# Mutating an antibody Fv against a Schlafen AlbA-2 domain-containing protein

The target is a bacterial Schlafen AlbA-2 domain-containing protein: MTKQELQNKLQDMEWEDFEVKLAIGGVPKSVWESVSAFSNTAGGWLIFGIEEKNGIFNIFGVSNPSKIEHEFLNSLNGEKFNIKIRVNSYKYNFDDKIVLAFYIPISKQKPVYFNSLSNSFIRSGSADRRAL

The starting Fv, numbered sequentially along each chain: VH: QVQLVQSGAEVKKPGSSVKVSCKASGYSFTSSLISWVRQAPGQGLEYLGYILAYNGKTNYNEKFKGRVTITADKSTSTAYMELSSLRSEDTAVYYCARTPIFSFFDESSEVWGQGTMVTVSS VL: DVVMTQSPLSLPVTLGQPASISCRSSQSLLDSNGITYLNWFQQRPGQSPRRLIYKLSNRDSGVPDRFSGSGSGTDFTLKISRVEAEDVGVYYCMQYFDKNQTFGQGTKLEIK

In silico complex, binder last:
């Protein structure tokens, strides 16, 4: 997916939900809540290297894109979740700042949770909420 | 060409409400943060709140808690600000402003509407 | 609320001379990622406000390079290297570090 295609998808958000994470040094814990929420609701984009503040999105990039990508995908293919979650990864370069994007599809096998059933989440507006 | 056109001037009585519109053209409405700012005659600028057009999430200045409501209509590319329980102190020019929510995709500057004069008098 | 205090409130300047406007915040506007959430606005007589500077020192599109912003976490300066007749108006600083965005009281720039 090209940089322009990503921009168009994010700007035309009527069709897709998204969540941004800073993820400078690693995959933050809140990422797993977002994966659960997207899988349980309607899917959406998870984007690393971006911070939202007061409604404005700022690019910071991730410091080790290959490591973060590997860690994230291995967790989705491993035993982190009650199911294996297959996603494609996308890498974008913005003036030497690398942004990673992953589309998390809706699951046919619900609830999708990590560690325990109480870690089941849904999308409510643009936020992750505990399903129980 | 990014452009914001606001509704016309209004004269209101104390205790009533006013709803100002802000119609956008020349950019993606869903990639916009629409802010509302007012300016009383001879005074400085005062923030009222904003709305994120893509999901409808709002933020309000606590000074106006319960009196201000900001909405957006994607189908018409229009944002609205409603101020209720009007008082004479609410007499001001009301501005809308658009900021791209993805500053790294759009290099365009912040754009302001022409302003809407709201006069509250008995 | 974060209080924004401008000085001077009135600034008469001779054409072609430099001008400097100060803004002080009641708390730091610098986040842990090195971003300073401070903007400058210009309002010419009878016109809507216009953003000049965002994130401390970045000029908006179409803003002449005679305008520059600088500062620290709480003390900020807008400079005009050579004042032109079109620069007459009121200048505001604004913080958006806090959710409740606030403006300074404004500095009226006049040609003397």

All structures and outcomes here are computed predictions, not laboratory measurements.

## Heavy-chain T99D, F102V and F105T

With T99D, F102V and F105T, predicted binding suffers greatly. Originally, heavy-chain Phe102 nestles among target Leu10, Gln11, Met13, Phe18 and Phe57, while heavy-chain Phe105 meets target Gln7 and heavy-chain Thr99 grazes target Ile56. The variant cannot be placed reliably, perhaps because it loses aromatic surface and adds charge. The starting design remains the incumbent.

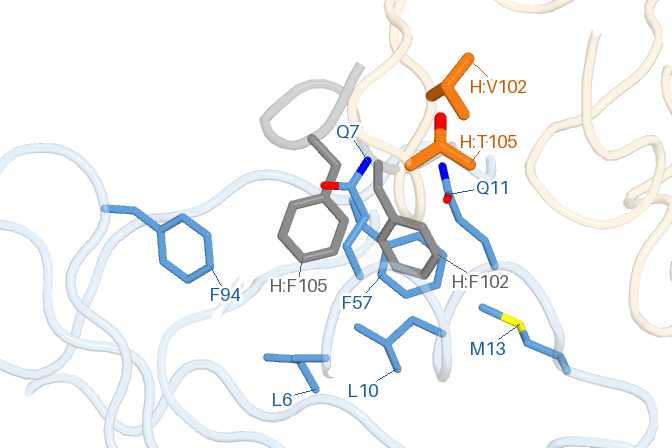
Heavy-chain F102V and F105T overlaid on the earlier pose near target Gln7, Leu10 and Phe57, with old side chains gray, new ones orange and target residues blue. Only one of the repeated predictions is pictured each time, with dashes for its possible hydrogen bonds; only those that persist from model to model count as bonds in the text.

## Heavy-chain F102W

For binding to the target, F102W is predicted to be beneficial. Tryptophan keeps most of phenylalanine's contacts, trades target Gln11 for Ile50, and hydrogen-bonds to the target's Leu10 backbone. Its larger ring probably fills this hydrophobic patch better, and it offers an NH donor that phenylalanine lacks. This variant becomes the incumbent.

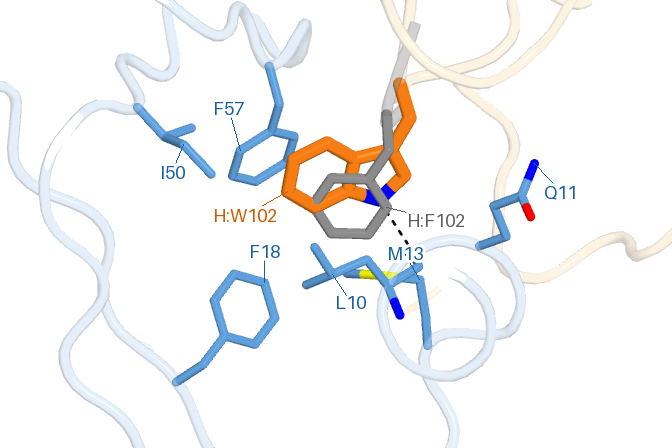
Heavy-chain F102W among target Leu10, Phe18, Ile50 and Phe57.

## Heavy-chain W102F with light-chain N33D and Y37I

Together, W102F, N33D and Y37I are expected to leave the Fv less able to bind. The reversion removes tryptophan's hydrogen bond. Light-chain Asp33 replaces a hydrogen bond to target Glu51 with likely charge repulsion, and light-chain Ile37 loses tyrosine's contact with target Lys53. Any of these could contribute, and the incumbent stays.

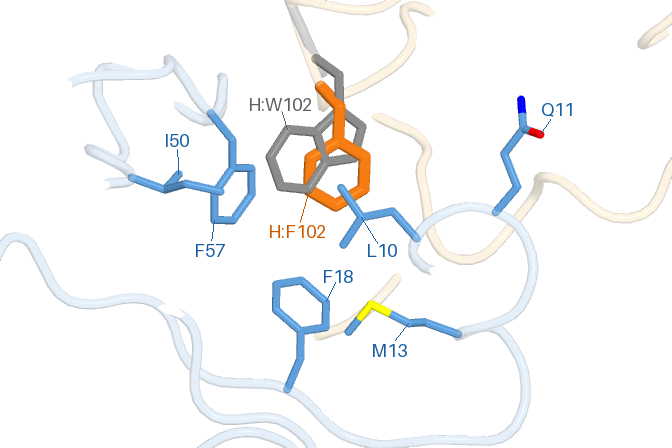
Heavy-chain W102F beside target Leu10, Phe18 and Phe57.

## Heavy-chain T30F, L33S and F104V

With T30F, L33S and F104V, modelled binding suffers badly. In the incumbent, heavy-chain Thr30 hydrogen-bonds to the target's Asp12 backbone, heavy-chain Leu33 covers target Gly55 and Ile56, and heavy-chain Phe104 meets target Ile59 and Phe94. Shrinking the hydrophobic side chains may be costly, but no dependable complex emerges to check this. None is kept.

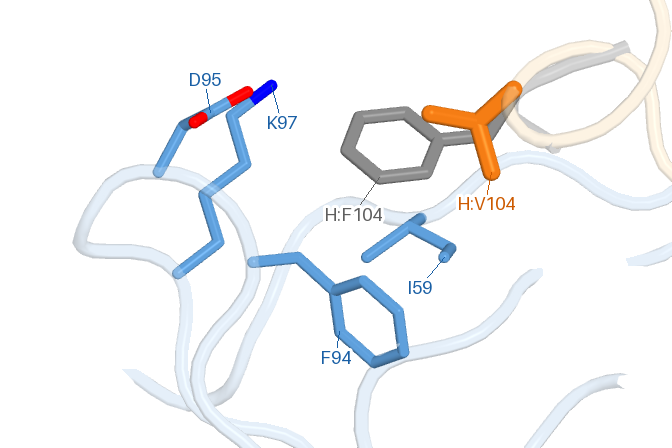
Heavy-chain F104V near target Ile59 and Phe94.

## Heavy-chain Y27F and S31N with light-chain D98P

For predicted binding, combining Y27F, S31N and D98P is detrimental. Heavy-chain position 27 has no lasting contact either way, while heavy-chain Asn31 still touches target Gln11 but loses serine's hydrogen bond to its backbone. Light-chain Pro98 gains a backbone hydrogen bond to target Asn54, apparently too little compensation. The incumbent stands.

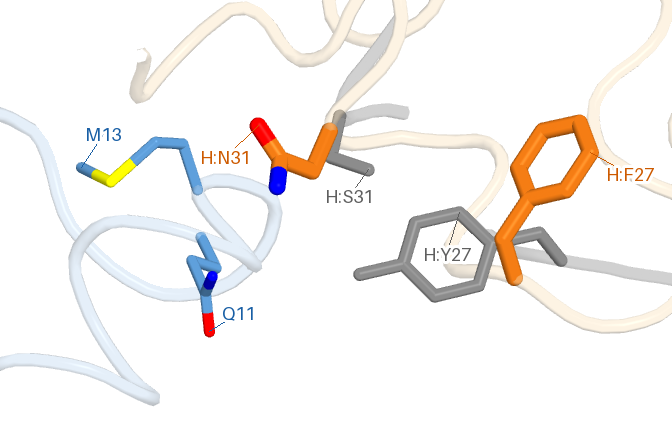
Heavy-chain S31N and Y27F with target Gln11 and Met13.

## Heavy-chain P100D and I101P

The P100D and I101P variant is expected to be far less able to bind, and it has no trustworthy pose. In the incumbent, heavy-chain Pro100 brushes target Ile56, and heavy-chain Ile101 pairs backbone to backbone with target Phe57. Proline restricts backbone shape and has no amide hydrogen, so moving it may disrupt that pairing. Both mutations are dropped.

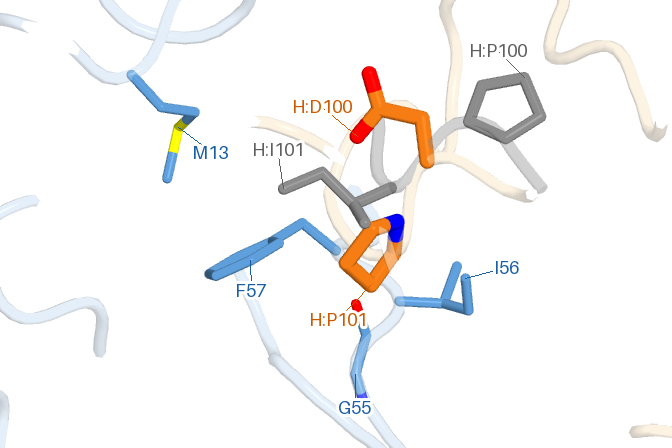
Heavy-chain P100D and I101P overlaid on the earlier pose near target Ile56 and Phe57.

## Heavy-chain T30Y with light-chain I35W

With T30Y and I35W, predicted binding improves. Heavy-chain Tyr30 gives up threonine's bond to target Asp12 and lies against target Glu14 and Trp15. Light-chain Trp35 only skims target Asn58, Phe60 and their neighbours, where isoleucine sits more snugly. The contacts point toward tyrosine's broad ring, but neither mutation is tested alone. Both enter the incumbent.

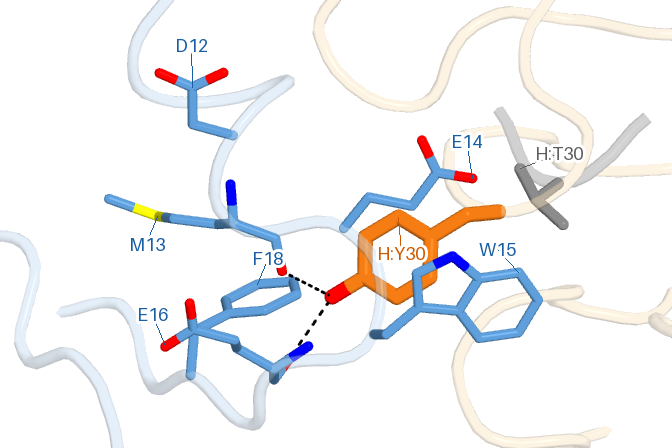
Heavy-chain T30Y beside target Asp12, Glu14 and Trp15.

## Heavy-chain I101V

For binding to the target, I101V is predicted to be neutral. Valine preserves the packing and backbone hydrogen bond with target Phe57 and adds target Ile56, while some neighbouring contacts fade. Either beta-branched hydrophobic residue seems to serve here. The incumbent keeps isoleucine.

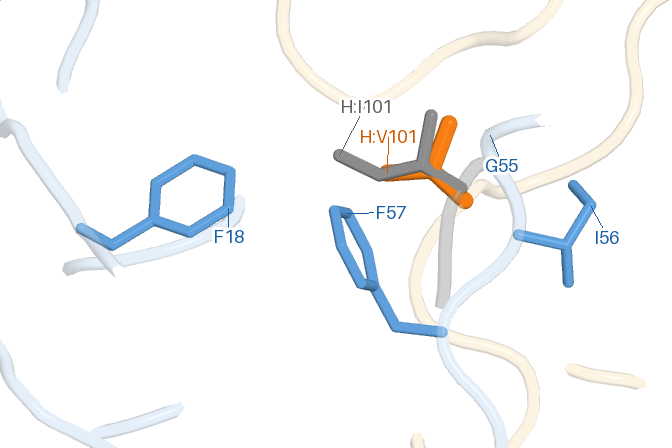
Heavy-chain I101V beside target Ile56 and Phe57.

## Heavy-chain Y30T, I101T and W102F

Together, Y30T, I101T and W102F are expected to leave the Fv much less able to bind. Heavy-chain Thr30 returns to target Asp12, abandoning Glu14 and Trp15, and heavy-chain Phe102 loses target Phe18 and Val20. Heavy-chain Thr101 retains the backbone bond to target Phe57 but not the packing. Thinner nonpolar contact plausibly explains the decline. The incumbent is unchanged.

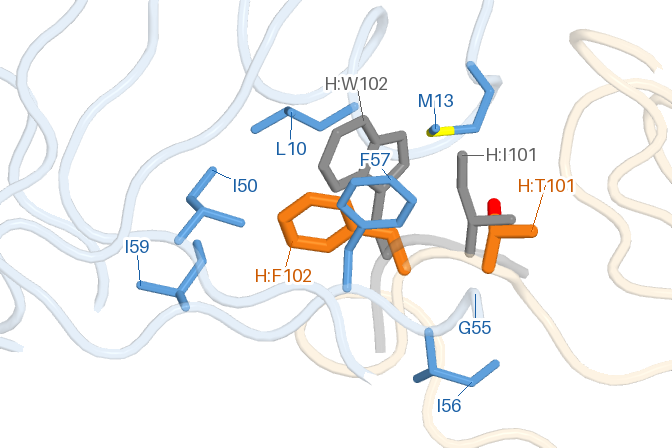
Heavy-chain W102F and I101T near target Leu10, Ile50 and Phe57.

## Heavy-chain S31Y

With S31Y, computed binding is essentially unaffected. Serine has no persistent contact in this incumbent, whereas tyrosine rests on target Glu14 and Phe18 and hydrogen-bonds to the backbones of target Leu10, Met13 and Glu14. Heavy-chain Phe104 and Phe105 each lose some packing, which may offset the gain. The mutation is not adopted.

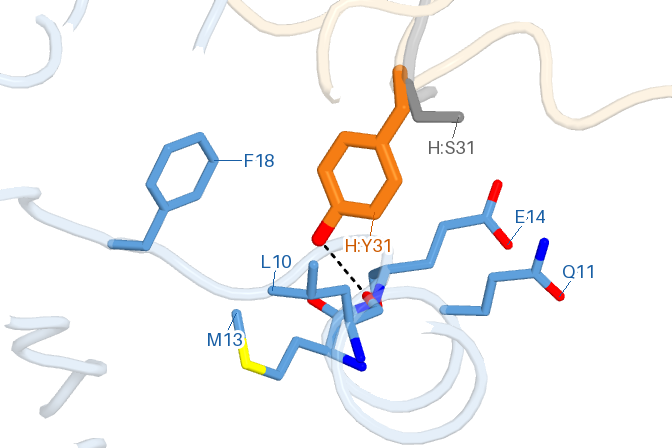
Heavy-chain S31Y among target Leu10, Met13, Glu14 and Phe18.

## Heavy-chain W102F

For predicted binding, W102F alone is detrimental. Phenylalanine still meets target Leu10, Phe18 and Phe57 and picks up Met13, but no longer reaches target Val20 or Ile50. This supports the inference that the patch prefers the larger ring. Tryptophan stays.

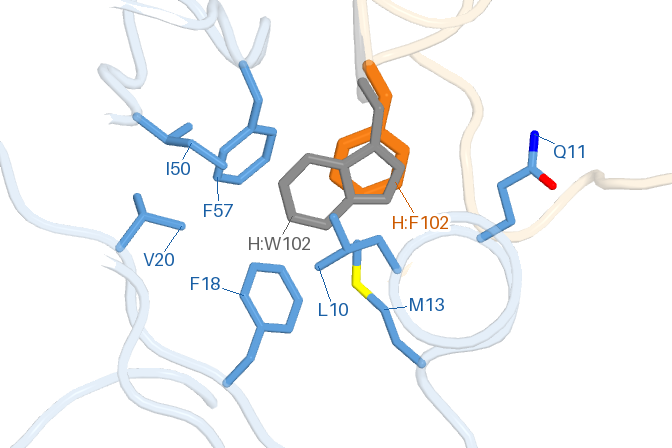
Heavy-chain W102F with target Leu10, Phe18, Val20, Ile50 and Phe57.

## Heavy-chain L33V

The L33V variant is predicted to be far less able to bind the target. Both leucine and valine touch target Gly55 and Ile56, so the contacts do not explain the result. Even a chemically conservative mutation can matter greatly. The incumbent retains leucine.

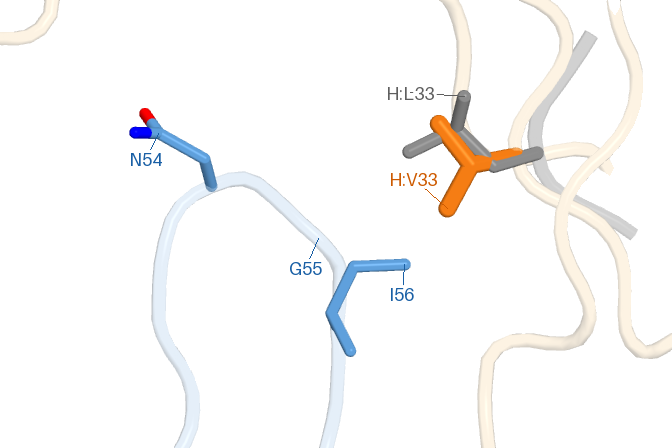
Heavy-chain L33V beside target Asn54, Gly55 and Ile56.

## Heavy-chain S31Y, I101V and S103E

With S31Y, I101V and S103E, modelled binding improves. Unlike serine, heavy-chain Tyr31 lies against target Gln11, Met13 and Phe18 and hydrogen-bonds to the target backbone at Met13 and Trp15. Heavy-chain Val101 and Glu103 both add contact with target Ile56 and keep their backbone pairing with target Phe57. The glutamate loses serine's side-chain bond to that backbone but still bonds to target Asn58.

Since S31Y and I101V are each neutral alone, the gain may come from S103E or from the combination. All three join the incumbent.

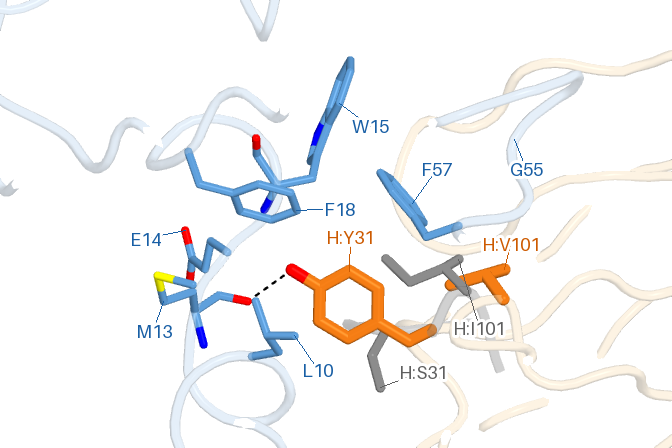
Heavy-chain S31Y and I101V near target Met13, Trp15, Phe18 and Phe57.

## Heavy-chain Y50L, P100D and F105T

For predicted binding, combining Y50L, P100D and F105T is strongly detrimental. Heavy-chain Tyr50 and Pro100 only graze target Asn54 and Ile56, respectively, but heavy-chain Phe105 covers the target helix at Gln7, Leu10 and Gln11. None of the replacements holds a contact, and the pose shifts, perhaps partly for want of that ring. The incumbent stays.

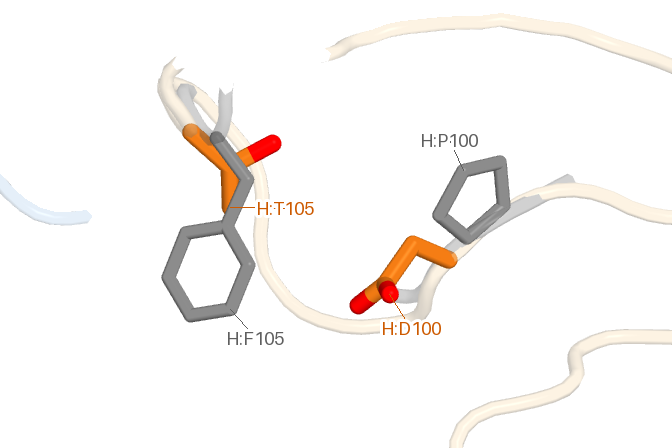
Heavy-chain F105T and P100D, with the old binder overlaid on the new pose and no target residue near enough to draw.

## Heavy-chain Y50T and N55F with light-chain K55N

Together, Y50T, N55F and K55N are expected to leave the Fv far less able to bind. In the incumbent, heavy-chain Tyr50 brushes target Asn54, heavy-chain Asn55 leans on target Trp15, and light-chain Lys55 hydrogen-bonds to target Asn58. The variant's placement is too uncertain to reveal which mutation matters. None is carried forward.

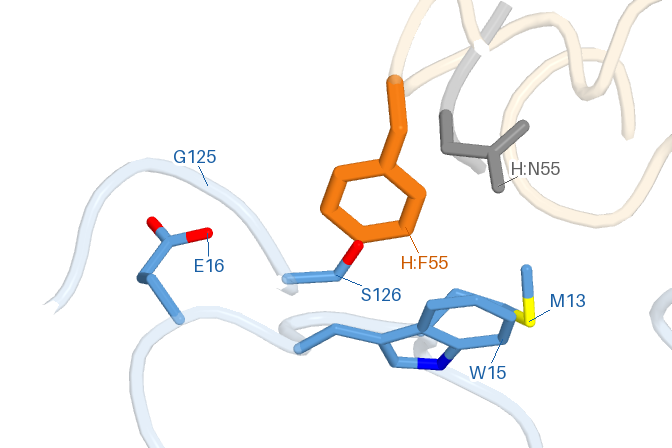
Heavy-chain N55F near target Trp15, Glu16 and Ser126.

## Light-chain N33I

With N33I, predicted binding is about the same. Isoleucine gives up asparagine's hydrogen bond to target Glu51, keeps contact with target Phe60, and adds packing against target Leu22 and Glu51. The exchange appears roughly even, and the incumbent keeps asparagine.

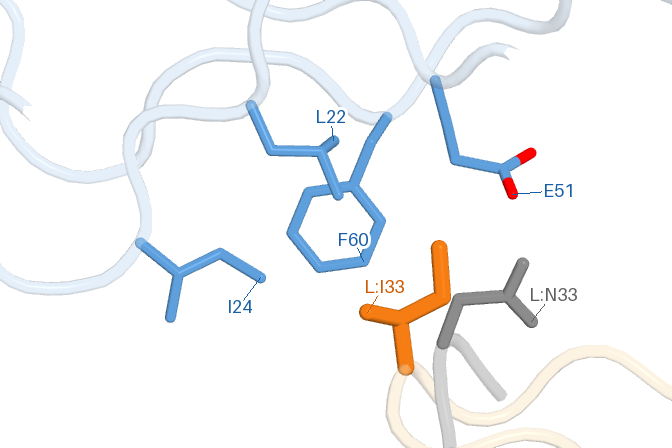
Light-chain N33I among target Leu22, Glu51 and Phe60.

## What this target wants from a binder

The best design carries heavy-chain T30Y, S31Y, I101V, F102W and S103E with light-chain I35W. It is predicted to bind far better than the starting Fv, through a confidently modelled interface.

Its sequence is: VH: QVQLVQSGAEVKKPGSSVKVSCKASGYSFYYSLISWVRQAPGQGLEYLGYILAYNGKTNYNEKFKGRVTITADKSTSTAYMELSSLRSEDTAVYYCARTPVWEFFDESSEVWGQGTMVTVSS VL: DVVMTQSPLSLPVTLGQPASISCRSSQSLLDSNGWTYLNWFQQRPGQSPRRLIYKLSNRDSGVPDRFSGSGSGTDFTLKISRVEAEDVGVYYCMQYFDKNQTFGQGTKLEIK

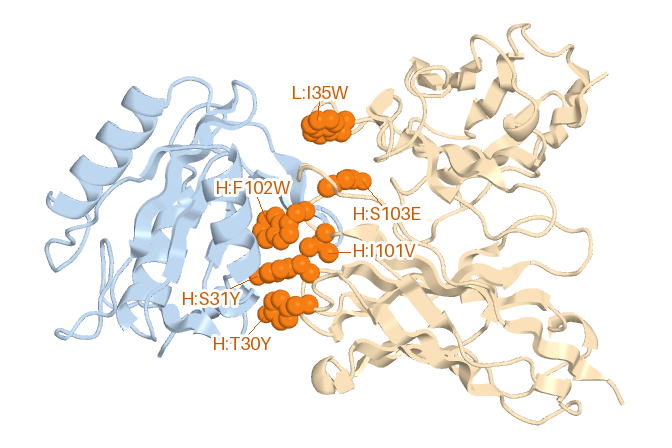
The whole complex, with the target pale blue, the binder pale orange and side chains that differ from the start as orange spheres.

The predictions favor a heavy-chain CDR3 loop that pairs with the target strand at Phe57 and covers the adjoining hydrophobic surface. The clearest preference is tryptophan at heavy-chain 102, against target Leu10, Phe18 and Phe57. Heavy-chain 101 accepts isoleucine or valine, while heavy-chain 33 strongly prefers leucine to valine.

On the weaker evidence of combined mutations, the predictions also favor heavy-chain tyrosines at 30 and 31, glutamate at 103, and phenylalanines at 104 and 105. The light chain meets target Glu51, Lys53, Asn58 and Phe60, and its position 33 tolerates asparagine or isoleucine.

They disfavor variants that shrink the heavy-chain CDR3 aromatics, replace heavy-chain Pro100 with aspartate, put proline or threonine at heavy-chain 101, or add negative charge beside target Glu51. Extra contacts alone do not guarantee better predicted binding.